Scientist: The target is a bacterial HicA family toxin of a type II toxin-antitoxin system: MATLKIRDINKALLKKGFFSQESDHTFFYLFVNGQKTSIWTKYSHGEKEIGNPLIAQMASQTKLEKDQFMDLIRCPLSKEKYIDILKNNGHIK

The starting antibody Fv, numbered sequentially along each chain, is: VH: QVKLVESGGGVVQPGRSLRLSCEASGFTFEDYIMHWVRQAPGKGLEWVAVIGLDSEERYYADSVKGRFTISRDNSKNTVFMQMDSLRAEDTAVYYCHRPLSVFDEYTAYWGQGTLVTVSS VL: DIQMTQSPSTLSASVGDRVTITCRASQSGGISLAWYQQKAGKAPKLLIYKATNLDSGVPSRFSGSGSETDFTLTISSLQPDDVATYYCQQRYLPLWTFGQGTKVEIK

Predicted complex (target, then binder):
């Protein structure tokens, strides 16, 4: 059973090339080489932590397996490696 | 205490270059995007550029694209702006700005600004 | 191309008046809208973030409302200390755009 703090998610996504946009949710959009990609994720306002259901949803939105998403947030998965995964899987060019 | 100190402003002729620096303290500099914002004398605020947490993601206002380059050195807590091919309309006070982030506990901060005057 | 249109450009009111400043965006950025106050000769100061949240230490007579494209800053009872120019700023990635400003004066 895993949980992630929203603060840690925010920091990790910003370090990995995402930029945030606030609306009815907090959205994060991935930019690569000056271009907005089709990769995004979100969470609801007011959350302090998220559990397995939302972790799985954010993993799917970021085009990762759950364990890869956990590694993205907890640091072992670098920005460069993440971009390679996305390219290899055909999600970005 | 958050502090942003700009330097490098001055008087230059059109077509010349200047490099601005902004030294930051009082926060974990590497965790924040940074902006340059300018204000021409008697005019409003104009956002100029942003740099992401690693120095690869940089974006510019159309008015400066191709002429200005934002950069950062996280080991020195410093953001820079290289200004090339300066024009009279670039005359302004240039502010270093830490914009609002998704971290609820942090507010936006501004330096006191550095004046750049481009005149013949 | 993102544009932020503030109105009015200049506002003159008496102490104690309710003052309303509006900001209209050409593109929706949700609630990613901030209000700044700038007094003559000084750097801007954050008043309101995420459209409605007061920054720490901002007097309660200031309030913000709106979402998407239409936003309002209200001063419920204008005070002499509120003489300043007010700016909205929208984040619509990858750009940040300021309104042209509203100068508030006392009659």
């Amino acid at each position: 059973m895993a949980t992630l703090k929203i603060r840690d998610i925010n920091k990790a996504l910003l370090k990995k090339g995402f930029f945030s946009q606030e609306s009815d949710h907090t959205f994060f959009y991935l930019f690569v080489n000056g271009q907005k990609t089709s990769i995004w994720t979100k969470y609801s306002h007011g959350e302090k932590e998220i559990g397995n259901p939302l972790i799985a949803q954010m993993a799917s939105q970021t085009k990762l397996e759950k364990d890869q998403f956990m590694d993205l947030i907890r640091c072992p998965l670098s920005k460069e490696k993440y971009i390679d995964i996305l390219k290899n899987n055909g999600h970005i060019k | 205490q958050v502090k942003l100190v700009e330097s490098g402003g001055g008087v230059v002729q059109p077509g010349r270059s200047l490099r601005l620096s902004c030294e930051a303290s009082g926060f974990t500099f590497e965790d924040y995007i940074m902006h340059w914002v300018r204000q021409a004398p008697g005019k409003g605020l104009e956002w100029v550029a942003v740099i992401g947490l690693d120095s690869e993601e940089r974006y510019y206002a159309d008015s400066v694209k191709g002429r200005f380059t934002i950069s950062r050195d996280n080991s020195k807590n410093t953001v820079f702006m290289q200004m090339d091919s300066l024009r009279a309309e670039d005359t302004a006070v240039y502010y270093c700005h830490r914009p609002l982030s998704v971290f609820d506990e942090y507010t936006a901060y501004w330096g006191q600004g550095t004046l750049v005057t481009v005149s013949s | 191309d993102i544009q932020m249109t503030q109105s009015p450009s200049t506002l003159s009111a008496s102490v104690g008046d309710r003052v309303t400043i509006t900001c209209r965006a050409s593109q929706s950025g949700g609630i990613s809208l901030a209000w700044y106050q700038q007094k003559a000769g000084k750097a801007p100061k954050l008043l309101i973030y995420k459209a409605t949240n007061l920054d720490s230490g901002v007097p309660s007579r200031f309030s913000g409302s709106g979402s998407e494209t239409d936003f309002t800053l209200t001063i419920s009872s204008l005070q002499p200390d509120d003489v300043a120019t007010y700016y909205c700023q929208q984040r619509y990635l990858p750009l940040w755009t300021f309104g042209q400003g509203t100068k508030v004066e006392i009659k």

Colleague: Every structure and verdict on binding here is computed, not measured.

Scientist: The first step makes heavy L53R, heavy D54L and light S32G. What happens?

Colleague: Heavy L53 rests against target L14 and K15, heavy D54 pairs with target K79, and light S32 hydrogen-bonds to target Q21 and E22. The calculation strongly disfavors the variant. No reliable pose emerges, though arginine near lysines, with a salt bridge removed, plausibly makes a poor charge match.

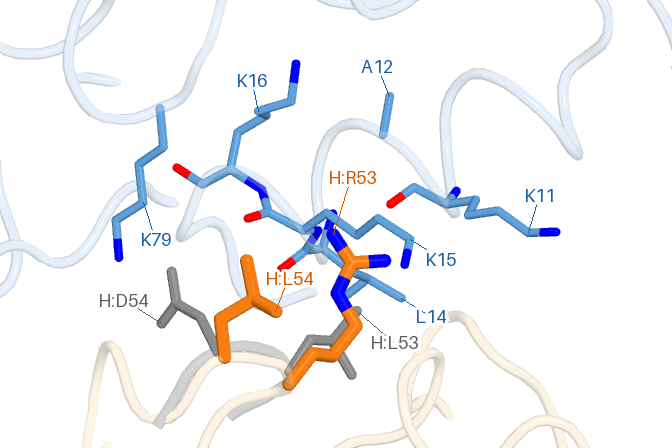
Heavy L53R and D54L on the earlier pose, with old side chains gray, new ones orange, and target residues including L14, K15 and K79 blue. Throughout, dashed lines are the polar contacts of just the one model drawn; some don't hold up in repeat predictions, and the text doesn't count them.

Scientist: What about heavy Y59W with light G29Y and S32K?

Colleague: Heavy Y59 lies against target F19, F31 and G34, while light S32 and the light G29 backbone bond to target Q21. This ranks far worse. The larger residues may crowd the interface, but there is no dependable pose to check.

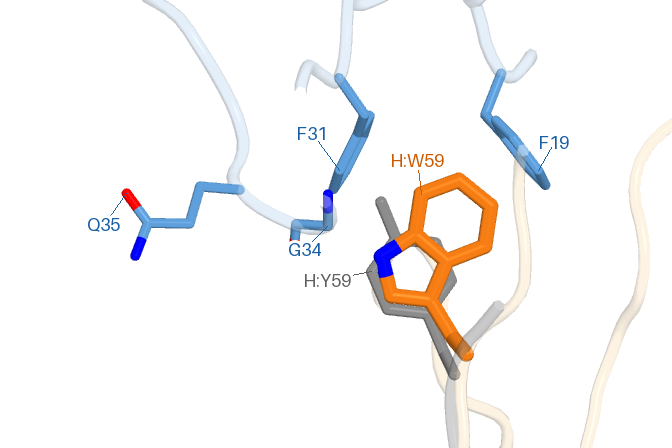
Heavy Y59W beside target F19, F31 and G34.

Scientist: And heavy L53A alone, trimming the leucine beside target L14 and K15?

Colleague: It is a far better predicted binder and becomes the running best. Alanine still touches target L14, heavy E30 gains a salt bridge to target K15, and heavy I33 meets target F19. Less bulk probably lets the neighbors settle closer.

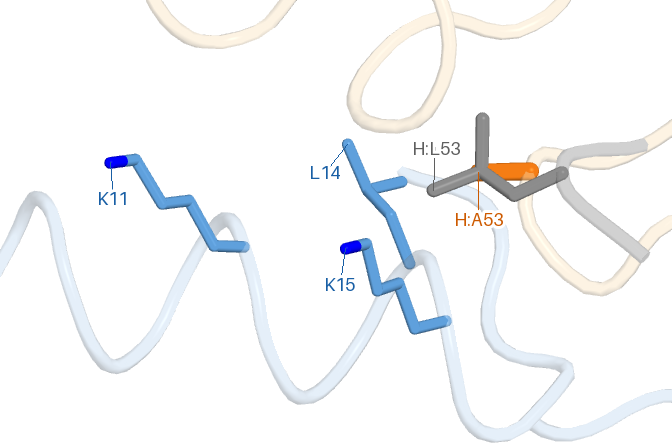
Heavy L53A beside target K11, L14 and K15.

Scientist: From there, how do heavy A53S and Y106F fare with light K50A and Y92H?

Colleague: Heavy A53 touches target L14, and light K50 touches target E22. Heavy Y106 and light Y92 only graze target R7 and Q21, respectively. The combination is far inferior by the score. Its placement is uncertain, so contacts cannot explain the drop.

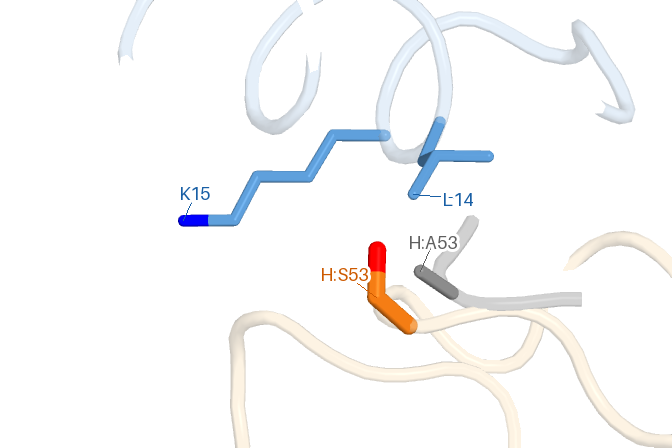
Heavy A53S beside target L14 and K15.

Scientist: Suppose the edits are heavy G52T, D54E, F103V and Y106F?

Colleague: Heavy F103 covers target helix residues R7, N10, K11 and L14, and heavy D54 pairs with target K79; the other two make glancing contact. This is computed to be highly unfavorable. No trustworthy pose results, although valine may be too short to cover the helix.

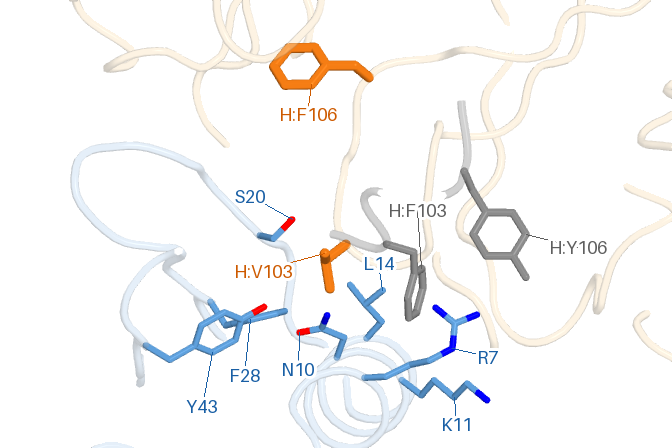
Heavy F103V and Y106F on the earlier pose, near target R7, N10, K11 and L14.

Scientist: How about heavy R58K with light S32N and R91K?

Colleague: Heavy R58 has no lasting contact. Light S32 hydrogen-bonds to the target strand at Q21 and E22, and light R91 at S20 and Q21. The step ranks worse. Light K91 preserves the arginine's bonds, but light N32 loses the one to target Q21, a possible cause.

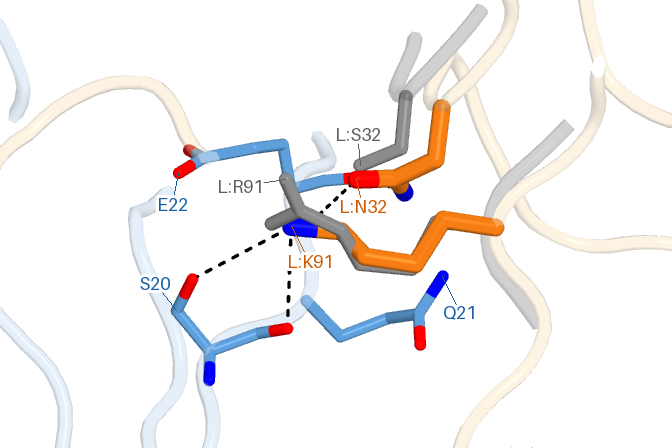
Light R91K and S32N beside target S20, Q21 and E22.

Scientist: What if light S32N accompanies heavy G52I and A53F?

Colleague: Heavy G52 skims target F19, heavy A53 meets target L14, and light S32 holds the strand. The result is a much poorer predicted binder. Both enlarged heavy residues press on target L14 and K15, the pose shifts, and heavy E30 and D31 lose their salt bridges to that lysine. Bulk here seems to displace the antibody.

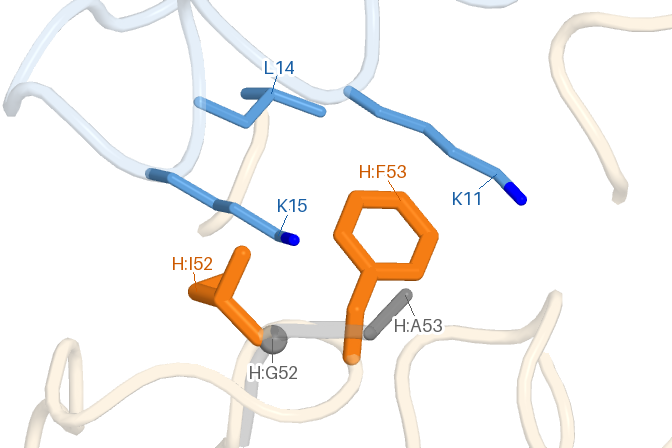
Heavy A53F and G52I near target K11, L14 and K15, with the old binder laid onto the new pose.

Scientist: Next come heavy D54N and F103V with light R91L and P94Y. What do they replace?

Colleague: Heavy D54 pairs with target K79, heavy F103 covers the helix, light R91 bonds to the strand, and light P94 touches target F31. The set is strongly disfavored by the calculation. Light Y94 reaches target F19 and F31, but heavy N54 forfeits the salt bridge, heavy V103 covers less, and light L91 disengages. Those losses probably outweigh the added packing.

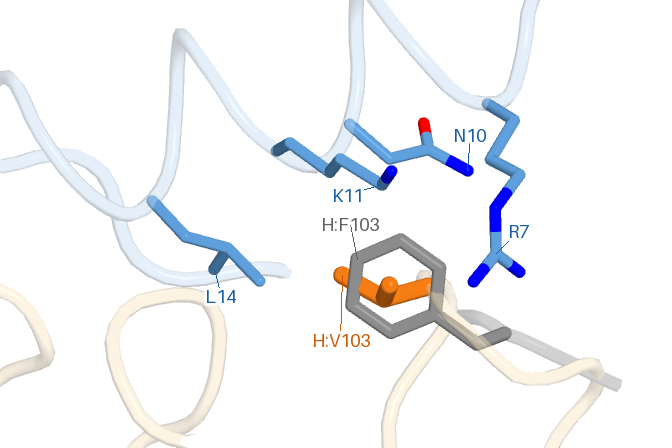
Heavy F103V beside target R7, N10, K11 and L14.

Scientist: What does heavy E57Q do by itself?

Colleague: The glutamate lies against target F19, F31 and V32, bonds to the target backbone at N33 and G34, and pairs with target K79. The edit is inferior by the score. Glutamine keeps the aromatic contacts and bonds to the same loop, so the lost salt bridge is the likely cost.

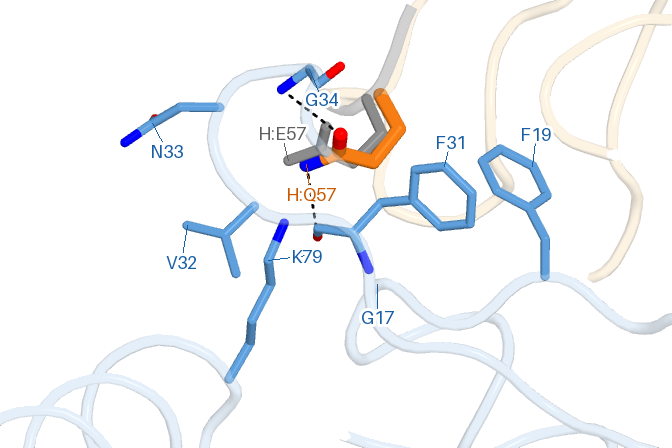
Heavy E57Q among target F19, F31, G34 and K79.

Scientist: And heavy D31L, Y59Q and S101H with light G29S?

Colleague: Heavy D31 forms salt bridges with target K11 and K15, heavy Y59 sits on the aromatic patch, heavy S101 brushes target L14, and light G29 bonds to target Q21. This is computed to be unfavorable. Heavy L31 touches the lysines without balancing their charge, heavy Q59 retains only target F31, and light S29 loses the backbone bond. Any of these could contribute.

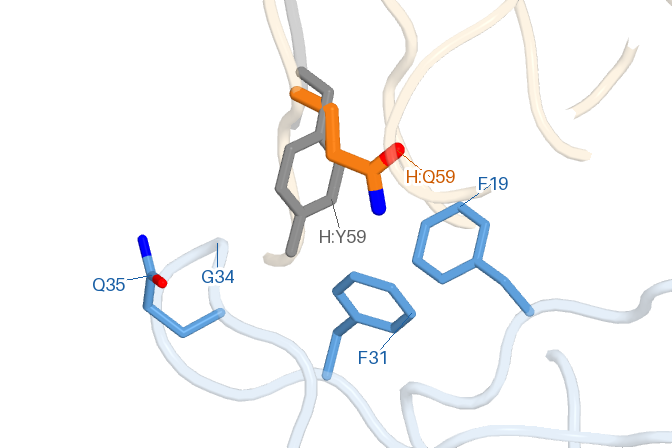
Heavy Y59Q beside target F19, F31 and G34.

Scientist: How does heavy D54Y do with light R91H, Y92S and W96L?

Colleague: Heavy D54 pairs with target K79, and light R91 bonds to target S20 and Q21. Light Y92 grazes target Q21, and light W96 meets target F19. The variant ranks far worse. Heavy Y54 leans on target K15, while the new light residues make little or no contact, which suggests that both chains lose anchorage.

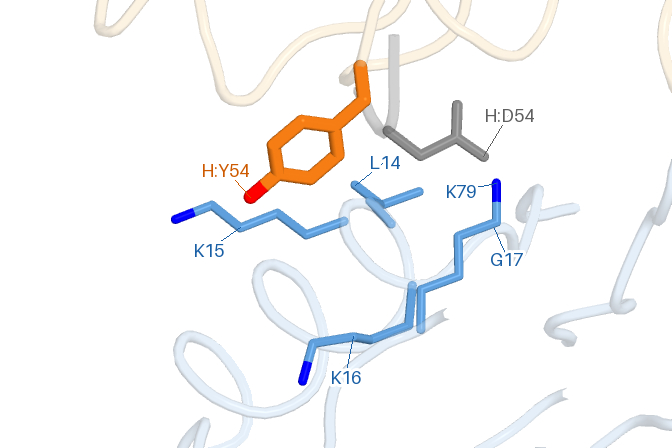
Heavy D54Y near target K15, G17 and K79.

Scientist: What about heavy I33E, E57Q and F103L together?

Colleague: Heavy I33 touches target F19, heavy E57 links the loop and target K79, and heavy F103 covers the helix. The calculation favors this, and all three join the running best. Heavy E33 and Q57 touch target F19, heavy L103 retains target N10, K11 and L14, and heavy V102 gains target L14. Since heavy E57Q alone ranks worse, the gain presumably depends on one or both of its companions.

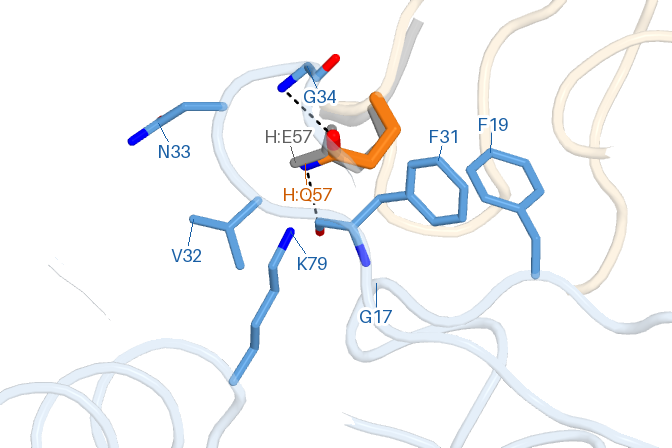
Heavy E57Q among target F19, F31, V32 and G34.

Scientist: On that design, what of heavy V102H and E105H with light R91T and L93N?

Colleague: Heavy V102 nestles among target N10, L14, S20 and F28, and heavy E105 sits near the similarly charged target E22. Light R91 holds target Q21, and light L93 spans target F19 to Q21 and Y29. This is a far poorer predicted binder. Heavy H102 finds hydrogen bonds to target E22, T26 and Y43, but light T91 and N93 largely let go. The new polar contacts apparently cannot replace the lost packing.

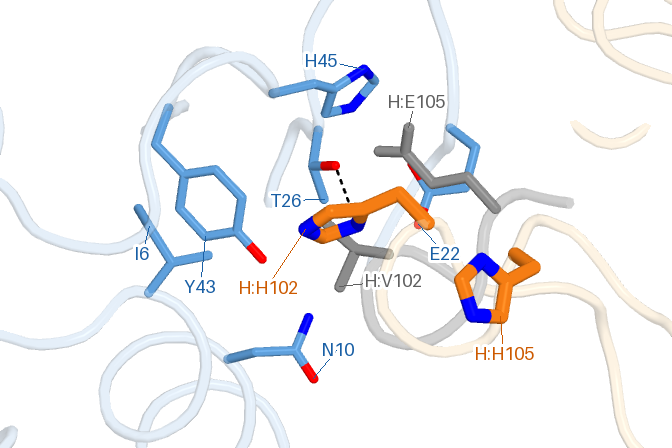
Heavy V102H and E105H near target E22, T26, Y43 and H45, with the old binder laid onto the new pose.

Scientist: And heavy L100I with light R91K and W96L?

Colleague: Of these, only light R91 now steadily contacts the target, at Q21. The ranking is essentially unchanged, so the running best stands. Lysine adds a bond to the target S20 backbone, while heavy Y59 loses one to target G34, perhaps an even trade.

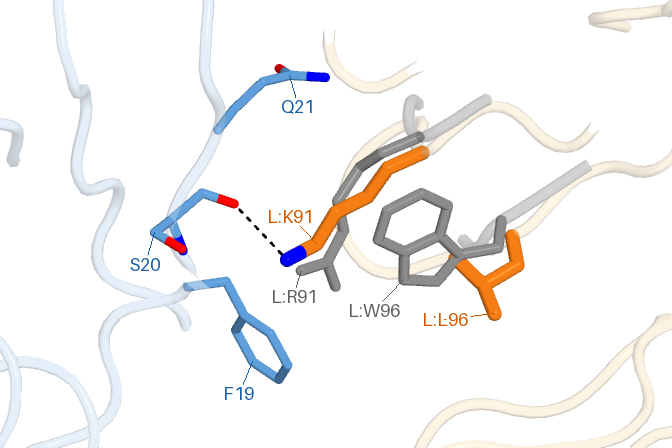
Light R91K and W96L beside target F19, S20 and Q21.

Scientist: What if heavy L100I and light R91K come with heavy S55P and Y106T?

Colleague: Again, only light R91 has a persistent contact, with target Q21. This is superior by the score and is carried forward. Light K91 bonds to the target S20 backbone, and heavy A53 and D54 gain contact with target K15. The edited heavy residues stay off the target, so heavy P55 or T106 may act through loop shape, though keeping light W96 could also matter.

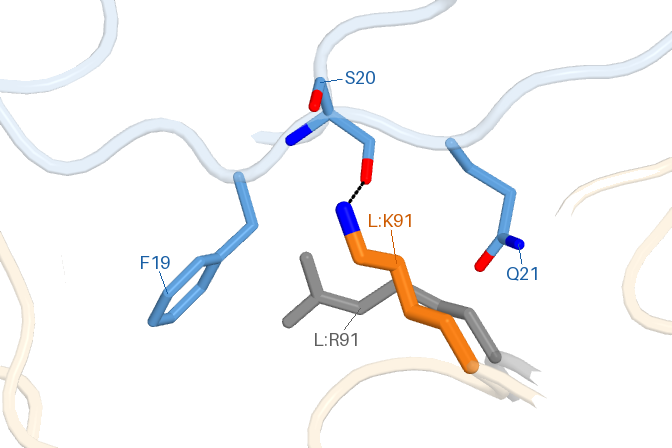
Light R91K beside target F19, S20 and Q21.

Scientist: Which design is best overall?

Colleague: That one, which ranks far better than the start and has a confidently predicted interface. It carries heavy I33E, L53A, S55P, E57Q, L100I, F103L and Y106T, plus light R91K: VH: QVKLVESGGGVVQPGRSLRLSCEASGFTFEDYEMHWVRQAPGKGLEWVAVIGADPEQRYYADSVKGRFTISRDNSKNTVFMQMDSLRAEDTAVYYCHRPISVLDETTAYWGQGTLVTVSS VL: DIQMTQSPSTLSASVGDRVTITCRASQSGGISLAWYQQKAGKAPKLLIYKATNLDSGVPSRFSGSGSETDFTLTISSLQPDDVATYYCQQKYLPLWTFGQGTKVEIK

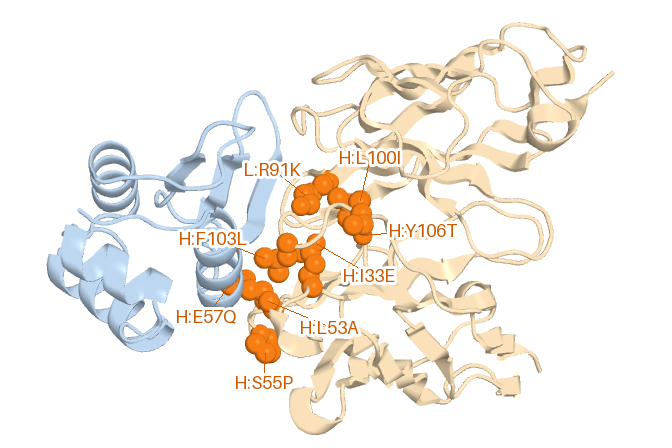
The final complex, with the target pale blue, the binder pale orange, and side chains that differ from the start as orange spheres.

Scientist: So what does this target want from a binder?

Colleague: The predictions favor acidic residues at heavy 30, 31, 54 and 56, facing target K11, K15 and K79. Against the helix, they favor a small alanine at heavy 53, the only gain traced to a single edit, with valine at heavy 102 and leucine or phenylalanine at heavy 103. Heavy Y59 and light L93 and P94 offer hydrophobic surface to the patch at target F19 and F31. Light G29, I31 and S32, with lysine or arginine at light 91, hydrogen-bond along target S20 to E22.

Mostly on the evidence of combined edits, the predictions disfavor bulk at heavy 52 and 53, valine at heavy 103, removing the acids at heavy 31 or 54, and disturbing the light chain's hold on that strand.